# Fitting a minibinder to a DUF2087 domain-containing protein

The surface covered by the binder, on a DUF2087 domain-containing protein from Actinomycetes, was formed from helices and their adjoining loops. One part was rich in arginine and lysine, another offered an isoleucine surrounded by polar and charged side chains, and a further helix contributed tyrosine, asparagine and glutamate. The binder was a 90-residue miniprotein of strands and helices. All structures and binding effects described here were computed, and none was measured.

Target sequence: MTRNSDFKGVVRARMAETGETYTAALAAVEARDHAAYGAARAEQDRLVARLFTDGRLAQIPAKRKTRAAALLEVLSRFEPGRDYAEPEVNEVLVGVHEDFAYLRRELVNYRYLSRAEGVYRVVATAPERSRIEVQEIPAWEGHWLPGFVAGH

Starting binder sequence: GEEEEKLEVKYNIYEEEGGIYADIKLKTKKKDIEIYISPDKKVSEELLDKLIELANLIDDNLGDDPKPFLLKKSVIKEIIKKAKEVEKLL

Predicted starting complex, target first:
Amino acid sequence: MTRNSDFKGVVRARMAETGETYTAALAAVEARDHAAYGAARAEQDRLVARLFTDGRLAQIPAKRKTRAAALLEVLSRFEPGRDYAEPEVNEVLVGVHEDFAYLRRELVNYRYLSRAEGVYRVVATAPERSRIEVQEIPAWEGHWLPGFVAGH
Amino acid sequence: GEEEEKLEVKYNIYEEEGGIYADIKLKTKKKDIEIYISPDKKVSEELLDKLIELANLIDDNLGDDPKPFLLKKSVIKEIIKKAKEVEKLL
């Protein structure tokens, strides 16, 4: 699995805290990341089962954290590393809900998709979340999203 | 039990590069409140604290499903009070 620079920083921070070798710290971080991602996936799957019927979102949630969880499920229908033109994004989203333009805007506003000059992509790394943003986001996003973009 | 009333809520809060966008619309039996914060305006720590308190109060009382919200009158009064505190700081 390809790792980003943030992962290497986490391993080095663990080495500094524990005195472990790089190899031991790497193995421990990988095991922890897999377990945390698995737990986040289980929580996400539970919410999806309540909110989606036959792959469609019946209503867009009003509760912020529930809305973010629904958006993460929608994001999972995109391929990390692929460029999407807007009509291609719309084609994915119309399968989810009739108000696909709203979903498209929210995916960008929550920084799950990036948009530049009409090209959309799944973000390369999980965004940093400020104090107000953490109130909008499930606590487990920080484990789920990095796993998703890394190919888990 | 305590009487319940309908609360209609539509709200979005985002952070974009150094600023906060907020658009919070509350419709209650007694009054409608709209809170709007432009992302080009600085937000004091006090305003940010009150905005977070309001958002959490709303979230704590909404269900997961996007259904019409029937809330106890006391809860709606508290939400209105917090919303007015945010308004005073705008």
């Amino acid at each position: 699995m390809t790792r980003n620079s943030d992962f290497k920083g986490v391993v080095r921070a663990r080495m500094a805290e524990t005195g472990e070798t790089y190899t031991a710290a790497l193995a421990a971080v990988e095991a922890r990341d897999h377990a945390a991602y698995g737990a986040a996936r289980a929580e996400q799957d539970r919410l999806v089962a309540r909110l989606f019927t036959d792959g469609r979102l019946a209503q867009i949630p009003a509760k912020r954290k529930t809305r973010a969880a629904a958006l993460l499920e929608v994001l999972s229908r995109f391929e990390p590393g692929r460029d999407y033109a807007e009509p291609e994004v719309n084609e994915v989203l119309v399968g989810v809900h009739e108000d696909f333009a709203y979903l498209r805007r929210e995916l960008v506003n929550y920084r799950y998709l990036s948009r530049a000059e009409g090209v959309y992509r799944v973000v390369a790394t999980a965004p940093e979340r400020s104090r107000i943003e953490v109130q909008e986001i499930p606590a487990w996003e920080g484990h789920w999203l990095p796993g998703f973009v890394a190919g888990h | 039990g305590e009487e319940e009333e309908k609360l209609e809520v539509k709200y979005n809060i985002y952070e974009e590069e150094g600023g906060i966008y907020a658009d919070i619309k509350l419709k209650t039996k007694k009054k409608d409140i709209e809170i709007y914060i432009s992302p080009d305006k600085k937000v004091s720590e006090e305003l940010l604290d009150k905005l977070i308190e309001l958002a959490n109060l709303i979230d704590d009382n909404l269900g997961d499903d996007p259904k019409p919200f029937l809330l106890k009158k006391s809860v709606i009064k508290e939400i209105i009070k917090k919303a007015k505190e945010v308004e005073k700081l705008l």

In the starting model, the binder's Ile13, Leu48, Leu51 and Ile52 gathered around target Ile132, while its Glu45 and Asp49 paired with target Arg131. Binder Asp59 and Asp64 met the basic patch of target Arg50, Lys63 and Arg64. Each trial applied one or two mutations to the running best and was judged against it.

## Trial 1: asparagine 12 to aspartate and isoleucine 52 to methionine

Binder Asn12, on the first strand, only grazed target Arg67, Tyr102 and Glu106. Binder Ile52, on the first helix, rested against target Arg131, Ile132 and Gln135. The double mutant underperformed in silico and was discarded.

The model could not place it reliably, so its contacts were unknown. A new carboxylate near target Glu106 may have been repelled, or the flexible methionine may have fitted less well than the branched isoleucine.

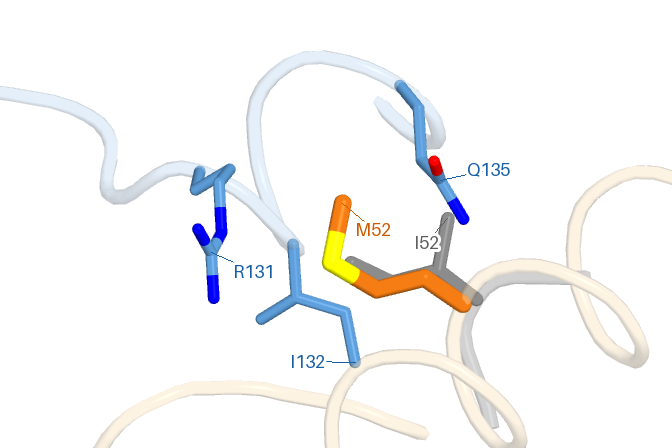
Binder isoleucine 52 to methionine, with the old side chain in gray, the new one in orange, and target Arg131, Ile132 and Gln135 in blue. Dashes in these pictures mark polar contacts in a single prediction; the text goes by what most predictions agree on, which may be fewer bonds.

## Trial 2: aspartate 64 to threonine and phenylalanine 69 to tyrosine

From a binder loop, Asp64 formed salt bridges with target Arg50 and Lys63 and a hydrogen bond with target Thr66. Binder Phe69, on the fourth strand, lay against target Ala62. Together the mutations were predicted to weaken binding, and the starting design remained the running best.

Again no dependable complex emerged. Removing a negative charge from a basic site was a plausible cause, although the added tyrosine hydroxyl could not be excluded.

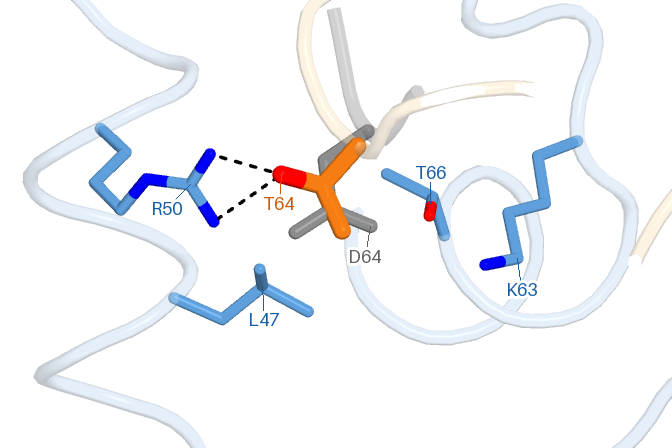
Binder aspartate 64 to threonine, beside target Leu47, Arg50, Lys63 and Thr66.

## Trial 3: glutamate 15 to glutamine

Glu15, on the binder's first strand, hydrogen-bonded to target Ser130, touched target Ile132 and lay close to the like charge of target Glu133. By the model, the glutamine variant was more likely to bind, and it became the running best.

Gln15 kept the hydrogen bond and settled against target Ser130 and Glu133, while binder Asp64 lost some packing with target Arg50. Glutamine has nearly the shape of glutamate without its charge, so the gain probably came from relieving repulsion while preserving a polar contact.

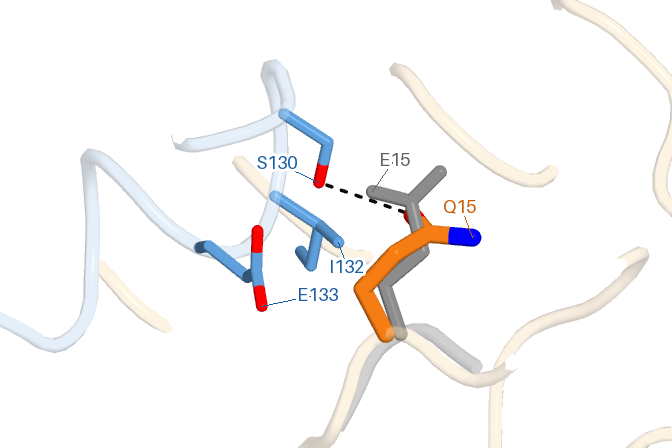
Binder glutamate 15 to glutamine, with target Ser130, Ile132 and Glu133.

## Trial 4: tyrosine 11 to glutamine and lysine 82 to leucine

Binder Tyr11, on the first strand, leaned on target Arg64 and made a backbone hydrogen bond to target Arg67. Binder Lys82, on the second helix, had no lasting contact with the target. This pair outperformed the running best in silico by a wide margin, and both mutations were carried forward.

Gln11 retained the tyrosine's contacts, and Leu82 stayed out of the interface. Target Arg64 gained hydrogen bonds with the backbone of binder Ala55 and with binder Asn56, as well as packing from binder Asp59. A hydrogen bond from binder Asn12 to target Arg67 and the salt bridge from binder Glu45 to target Arg131 disappeared. The slimmer glutamine may have let Arg64 settle against the binder's helix, but neither mutation was tested alone.

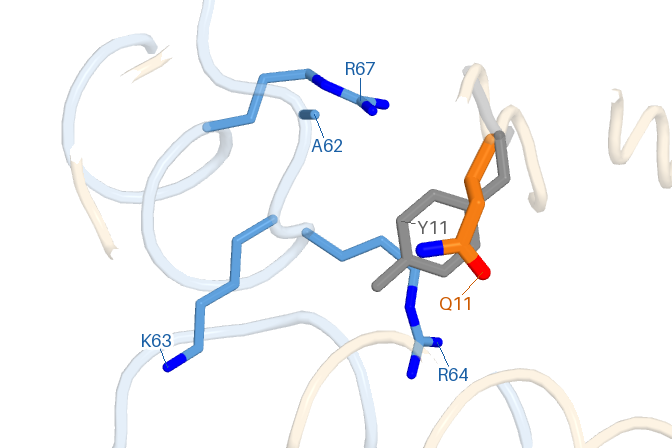
Binder tyrosine 11 to glutamine, near target Ala62, Lys63, Arg64 and Arg67.

## Trial 5: glutamine 15 to glutamate

This mutation restored the original residue where binder Gln15 hydrogen-bonded to target Ser130 and touched target Glu133. The reversal was predicted to weaken binding, so glutamine stayed.

Glu15 still bonded to Ser130, but again set its charge beside Glu133. Binder Glu45 recovered its salt bridge with target Arg131, apparently without making up the difference. The same preference in two backgrounds supported repulsion as the explanation.

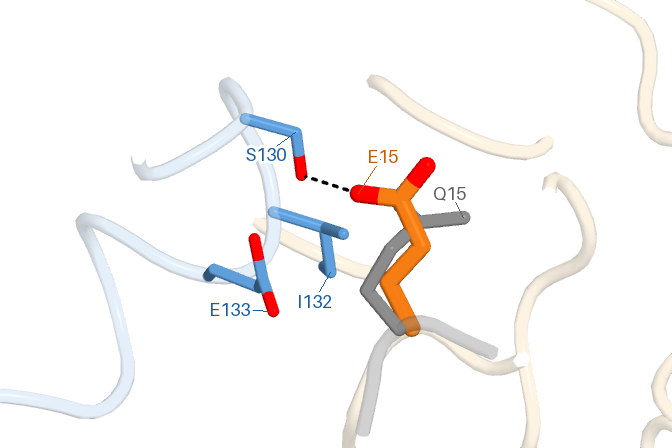
Binder glutamine 15 to glutamate, with target Ser130, Ile132 and Glu133.

## Trial 6: proline 66 to tyrosine

Pro66, in a binder loop, lay along the target loop of Gln59, Ile60 and Pro61. With tyrosine there, the design was less likely to bind, by the model, and was set aside.

Tyr66 touched target Gln59 and Ala62 instead. Binder Asp65 lost a salt bridge with target Arg50, and binder Asn56 its hydrogen bond to target Arg64. The large ring may have been hard to accommodate where the two loops approached each other.

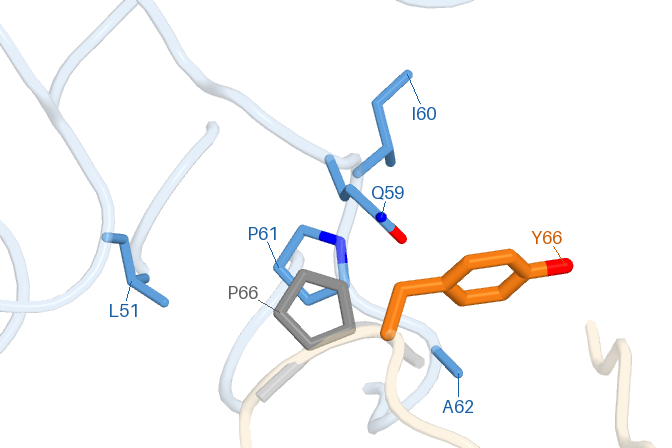
Binder proline 66 to tyrosine, alongside target Leu51, Gln59, Ile60, Pro61 and Ala62.

## Trial 7: tyrosine 14 to methionine

Tyr14, on the binder's first strand, contacted target Asn109 in the running best. In the starting model it had also touched target Tyr110 and hydrogen-bonded to target Glu106. Methionine underperformed severely in silico and was not kept.

Met14 reached both Asn109 and Tyr110, yet neighboring binder Asn12 lost a hydrogen bond to target Tyr102. A flexible thioether presumably could not replace a rigid ring bearing a hydroxyl, which may have helped position this part of the strand.

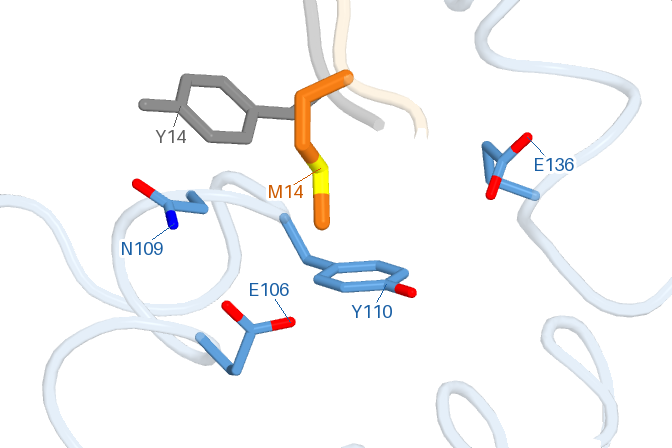
Binder tyrosine 14 to methionine, facing target Glu106, Asn109, Tyr110 and Glu136.

## Trial 8: aspartate 64 to asparagine

In the running best, binder Asp64 touched target Leu47, paired with target Arg50 and Lys63, and hydrogen-bonded to target Thr66. Its neutral counterpart was predicted to weaken binding, and aspartate was retained.

Asn64 kept only the bond to Thr66. Because the two side chains are so alike in size, this single mutation pointed to the negative charge as the useful feature, consistent with the earlier threonine variant.

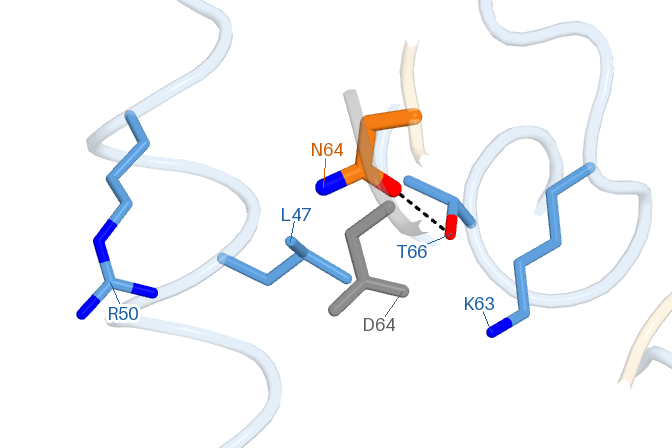
Binder aspartate 64 to asparagine, among target Leu47, Arg50, Lys63 and Thr66.

## Trial 9: tyrosine 14 to leucine

Binder Tyr14, lying against target Asn109, was next replaced by a branched aliphatic residue. By the model, this variant was far less likely to bind, and the running best stood.

Like methionine, leucine touched target Asn109 and Tyr110, and the bond between binder Asn12 and target Tyr102 was lost. Hydrophobic contact alone seemed insufficient, although these trials could not distinguish a need for the ring from a need for its hydroxyl.

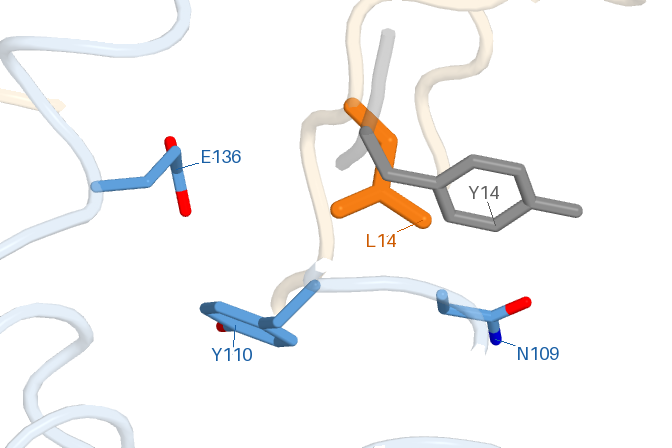
Binder tyrosine 14 to leucine, with target Asn109, Tyr110 and Glu136.

## Trial 10: phenylalanine 69 to serine and leucine 70 to proline

On the binder's fourth strand, Phe69 touched target Ala62, whereas Leu70 made no persistent contact. The variant performed about the same in silico and was not adopted.

Neither new residue engaged the target, which suggested that the phenylalanine contact was dispensable. Proline often disturbs a strand because it lacks a backbone amide hydrogen, but no net penalty appeared here.

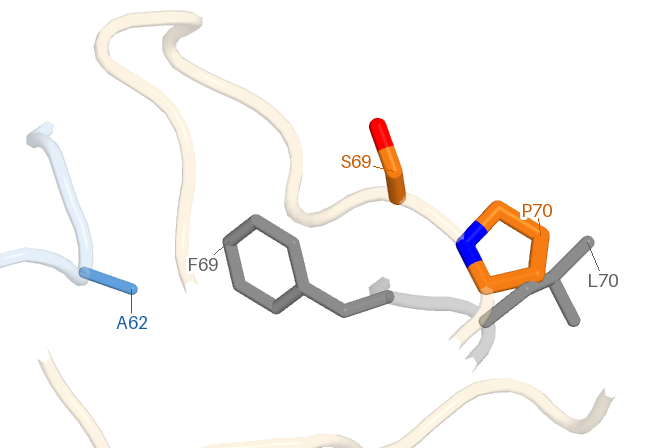
Binder phenylalanine 69 to serine and leucine 70 to proline, with target Ala62.

## Trial 11: aspartate 23 to arginine and lysine 67 to valine

Neither Asp23, on the binder's second strand, nor Lys67, in a binder loop, touched the target consistently. Predicted binding was essentially unchanged, and so was the running best.

The replacements also stayed clear of the interface. Target Arg64 exchanged its hydrogen bonds with binder Ala55 and Asn56 for one with binder Gln11. Binder Leu62 lost contact with target Ala62, while binder Glu45 regained target Arg131. These shifts may have roughly cancelled.

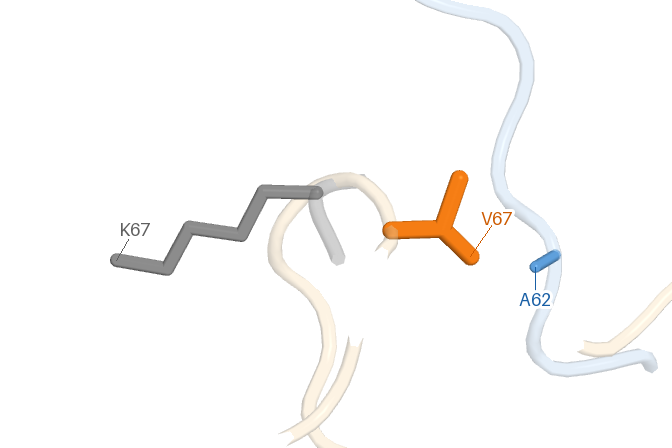
Binder lysine 67 to valine, shown with target Ala62.

## Trial 12: aspartate 59 to tryptophan

Asp59, on the binder's first helix, sat against target Lys63 and Arg64, forming both a salt bridge with the arginine and a hydrogen bond to its backbone. Tryptophan was predicted to weaken binding greatly and was rejected.

The model found no trustworthy arrangement for the complex. A bulky, neutral indole cannot reproduce the interactions of a carboxylate, and it probably crowded a closely fitted site as well.

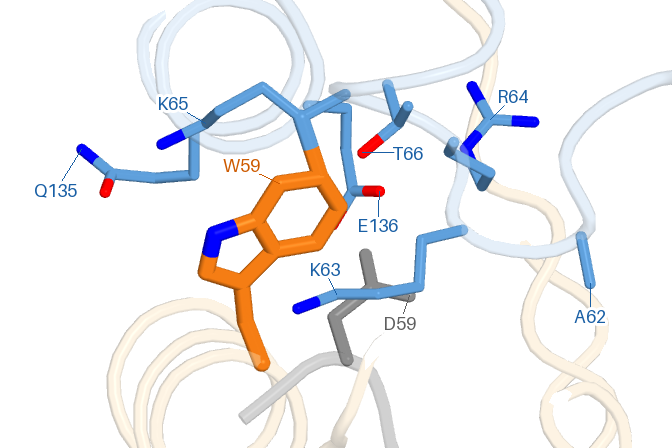
Binder aspartate 59 to tryptophan, with target Ala62 through Thr66, Gln135 and Glu136.

## Trial 13: aspartate 40 to lysine and phenylalanine 69 to serine

Asp40, in a binder loop, had no regular partner on the target, while binder Phe69 met target Ala62. By the model, the mutant was about as likely to bind as the running best, which was kept.

Neither Lys40 nor Ser69 made a lasting contact. For a second time the phenylalanine was removed without evident cost, implying that it was peripheral to recognition.

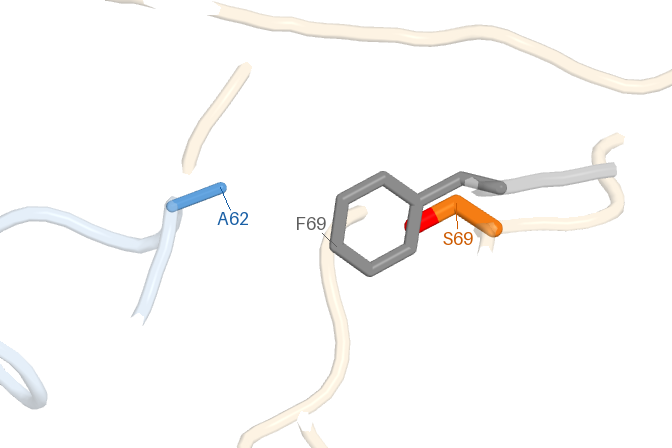
Binder phenylalanine 69 to serine, near target Ala62.

## Trial 14: alanine 55 to leucine and aspartate 65 to leucine

Binder Ala55, on the first helix, hydrogen-bonded through its backbone to target Arg64, and binder loop residue Asp65 paired with target Arg50. The double mutant underperformed heavily in silico and was dropped.

Leu55 kept the backbone bond and pressed against Arg64, while Leu65 lost the salt bridge and merely brushed target Leu51 and Gln59. Target Arg64 gained a hydrogen bond with binder Gln11 but lost those with binder Asn56 and Asp59, along with the packing of Asp59. The larger residue at position 55 may have displaced the arginine, though its effect could not be separated from that of Leu65.

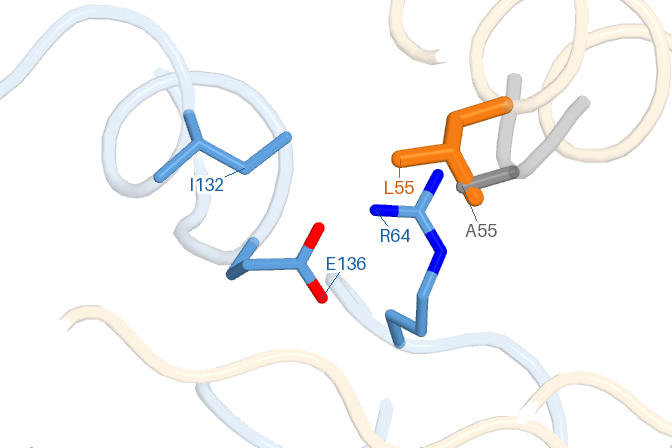
Binder alanine 55 to leucine, with target Arg64, Ile132 and Glu136.

## Trial 15: proline 66 to glycine and proline 68 to isoleucine

Binder Pro66 rested on target Gln59, Ile60 and Pro61, while binder Pro68, on the fourth strand, had no stable contact. These mutations were predicted to strengthen binding, and both entered the running best.

Gly66 formed a backbone-to-backbone hydrogen bond with target Ala62, and Ile68 remained outside the interface. Binder Val9 now touched Ala62, binder Gln11 bonded to that alanine's backbone, and binder Glu45 paired again with target Arg131. The links from binder Asn56 to target Arg64 and binder Asp65 to target Arg50 were lost, as with Tyr66, so those losses alone were unlikely to explain the earlier result. Small, flexible glycine may have let the backbones meet, although removing the second proline could also have contributed.

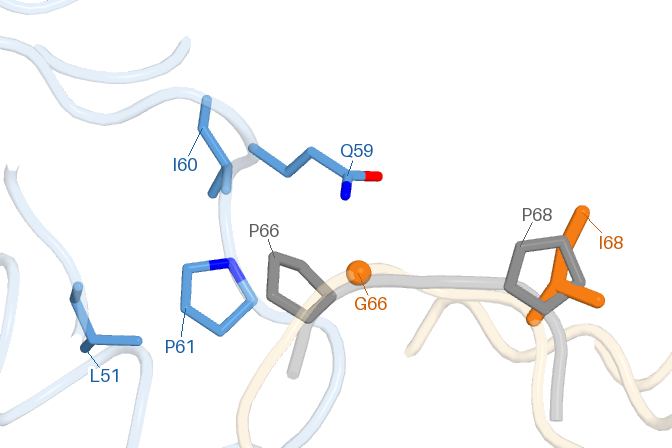
Binder proline 66 to glycine and proline 68 to isoleucine, with target Leu51, Gln59, Ile60 and Pro61.

## The resulting design

The best design overall came from trial 15. It carried tyrosine 11 to glutamine, glutamate 15 to glutamine, proline 66 to glycine, proline 68 to isoleucine and lysine 82 to leucine. It far outperformed the starting design in silico, and its interface was modelled with confidence.

Final binder sequence: GEEEEKLEVKQNIYQEEGGIYADIKLKTKKKDIEIYISPDKKVSEELLDKLIELANLIDDNLGDDGKIFLLKKSVIKEIIKLAKEVEKLL

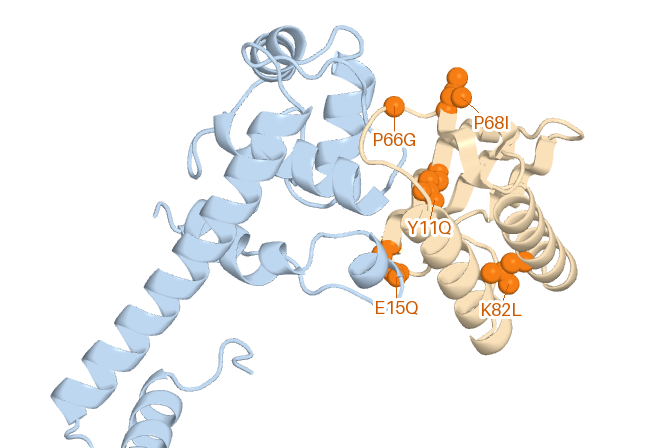
The whole final complex, with the target in pale blue, the binder in pale orange, and side chains that differ from the start as orange spheres.

## What the target wanted from a binder

The predictions favored small acidic side chains against the basic patch, with binder Asp59 at target Arg64 and binder Asp64 at target Arg50 and Lys63. They favored tyrosine at binder position 14, facing target Glu106, Asn109 and Tyr110, and neutral glutamine at position 15, beside target Glu133. Glutamine at binder position 11 and glycine at 66, both bonding to the backbone of target Ala62, were also favored, though each only as part of a pair of mutations.

Binder Ile13, Ile20, Leu48, Leu51 and Ile52 enclosed target Ile132 in the final model, with binder Glu45 and Asp49 holding target Arg131, but this region was scarcely tested. Binder Phe69 appeared replaceable. The predictions argued against a negative charge at binder position 15, loss of charge at 64, aliphatic replacements at 14 and large aromatics at 59 or 66. Less certainly, they also discouraged added bulk at position 55, next to target Arg64.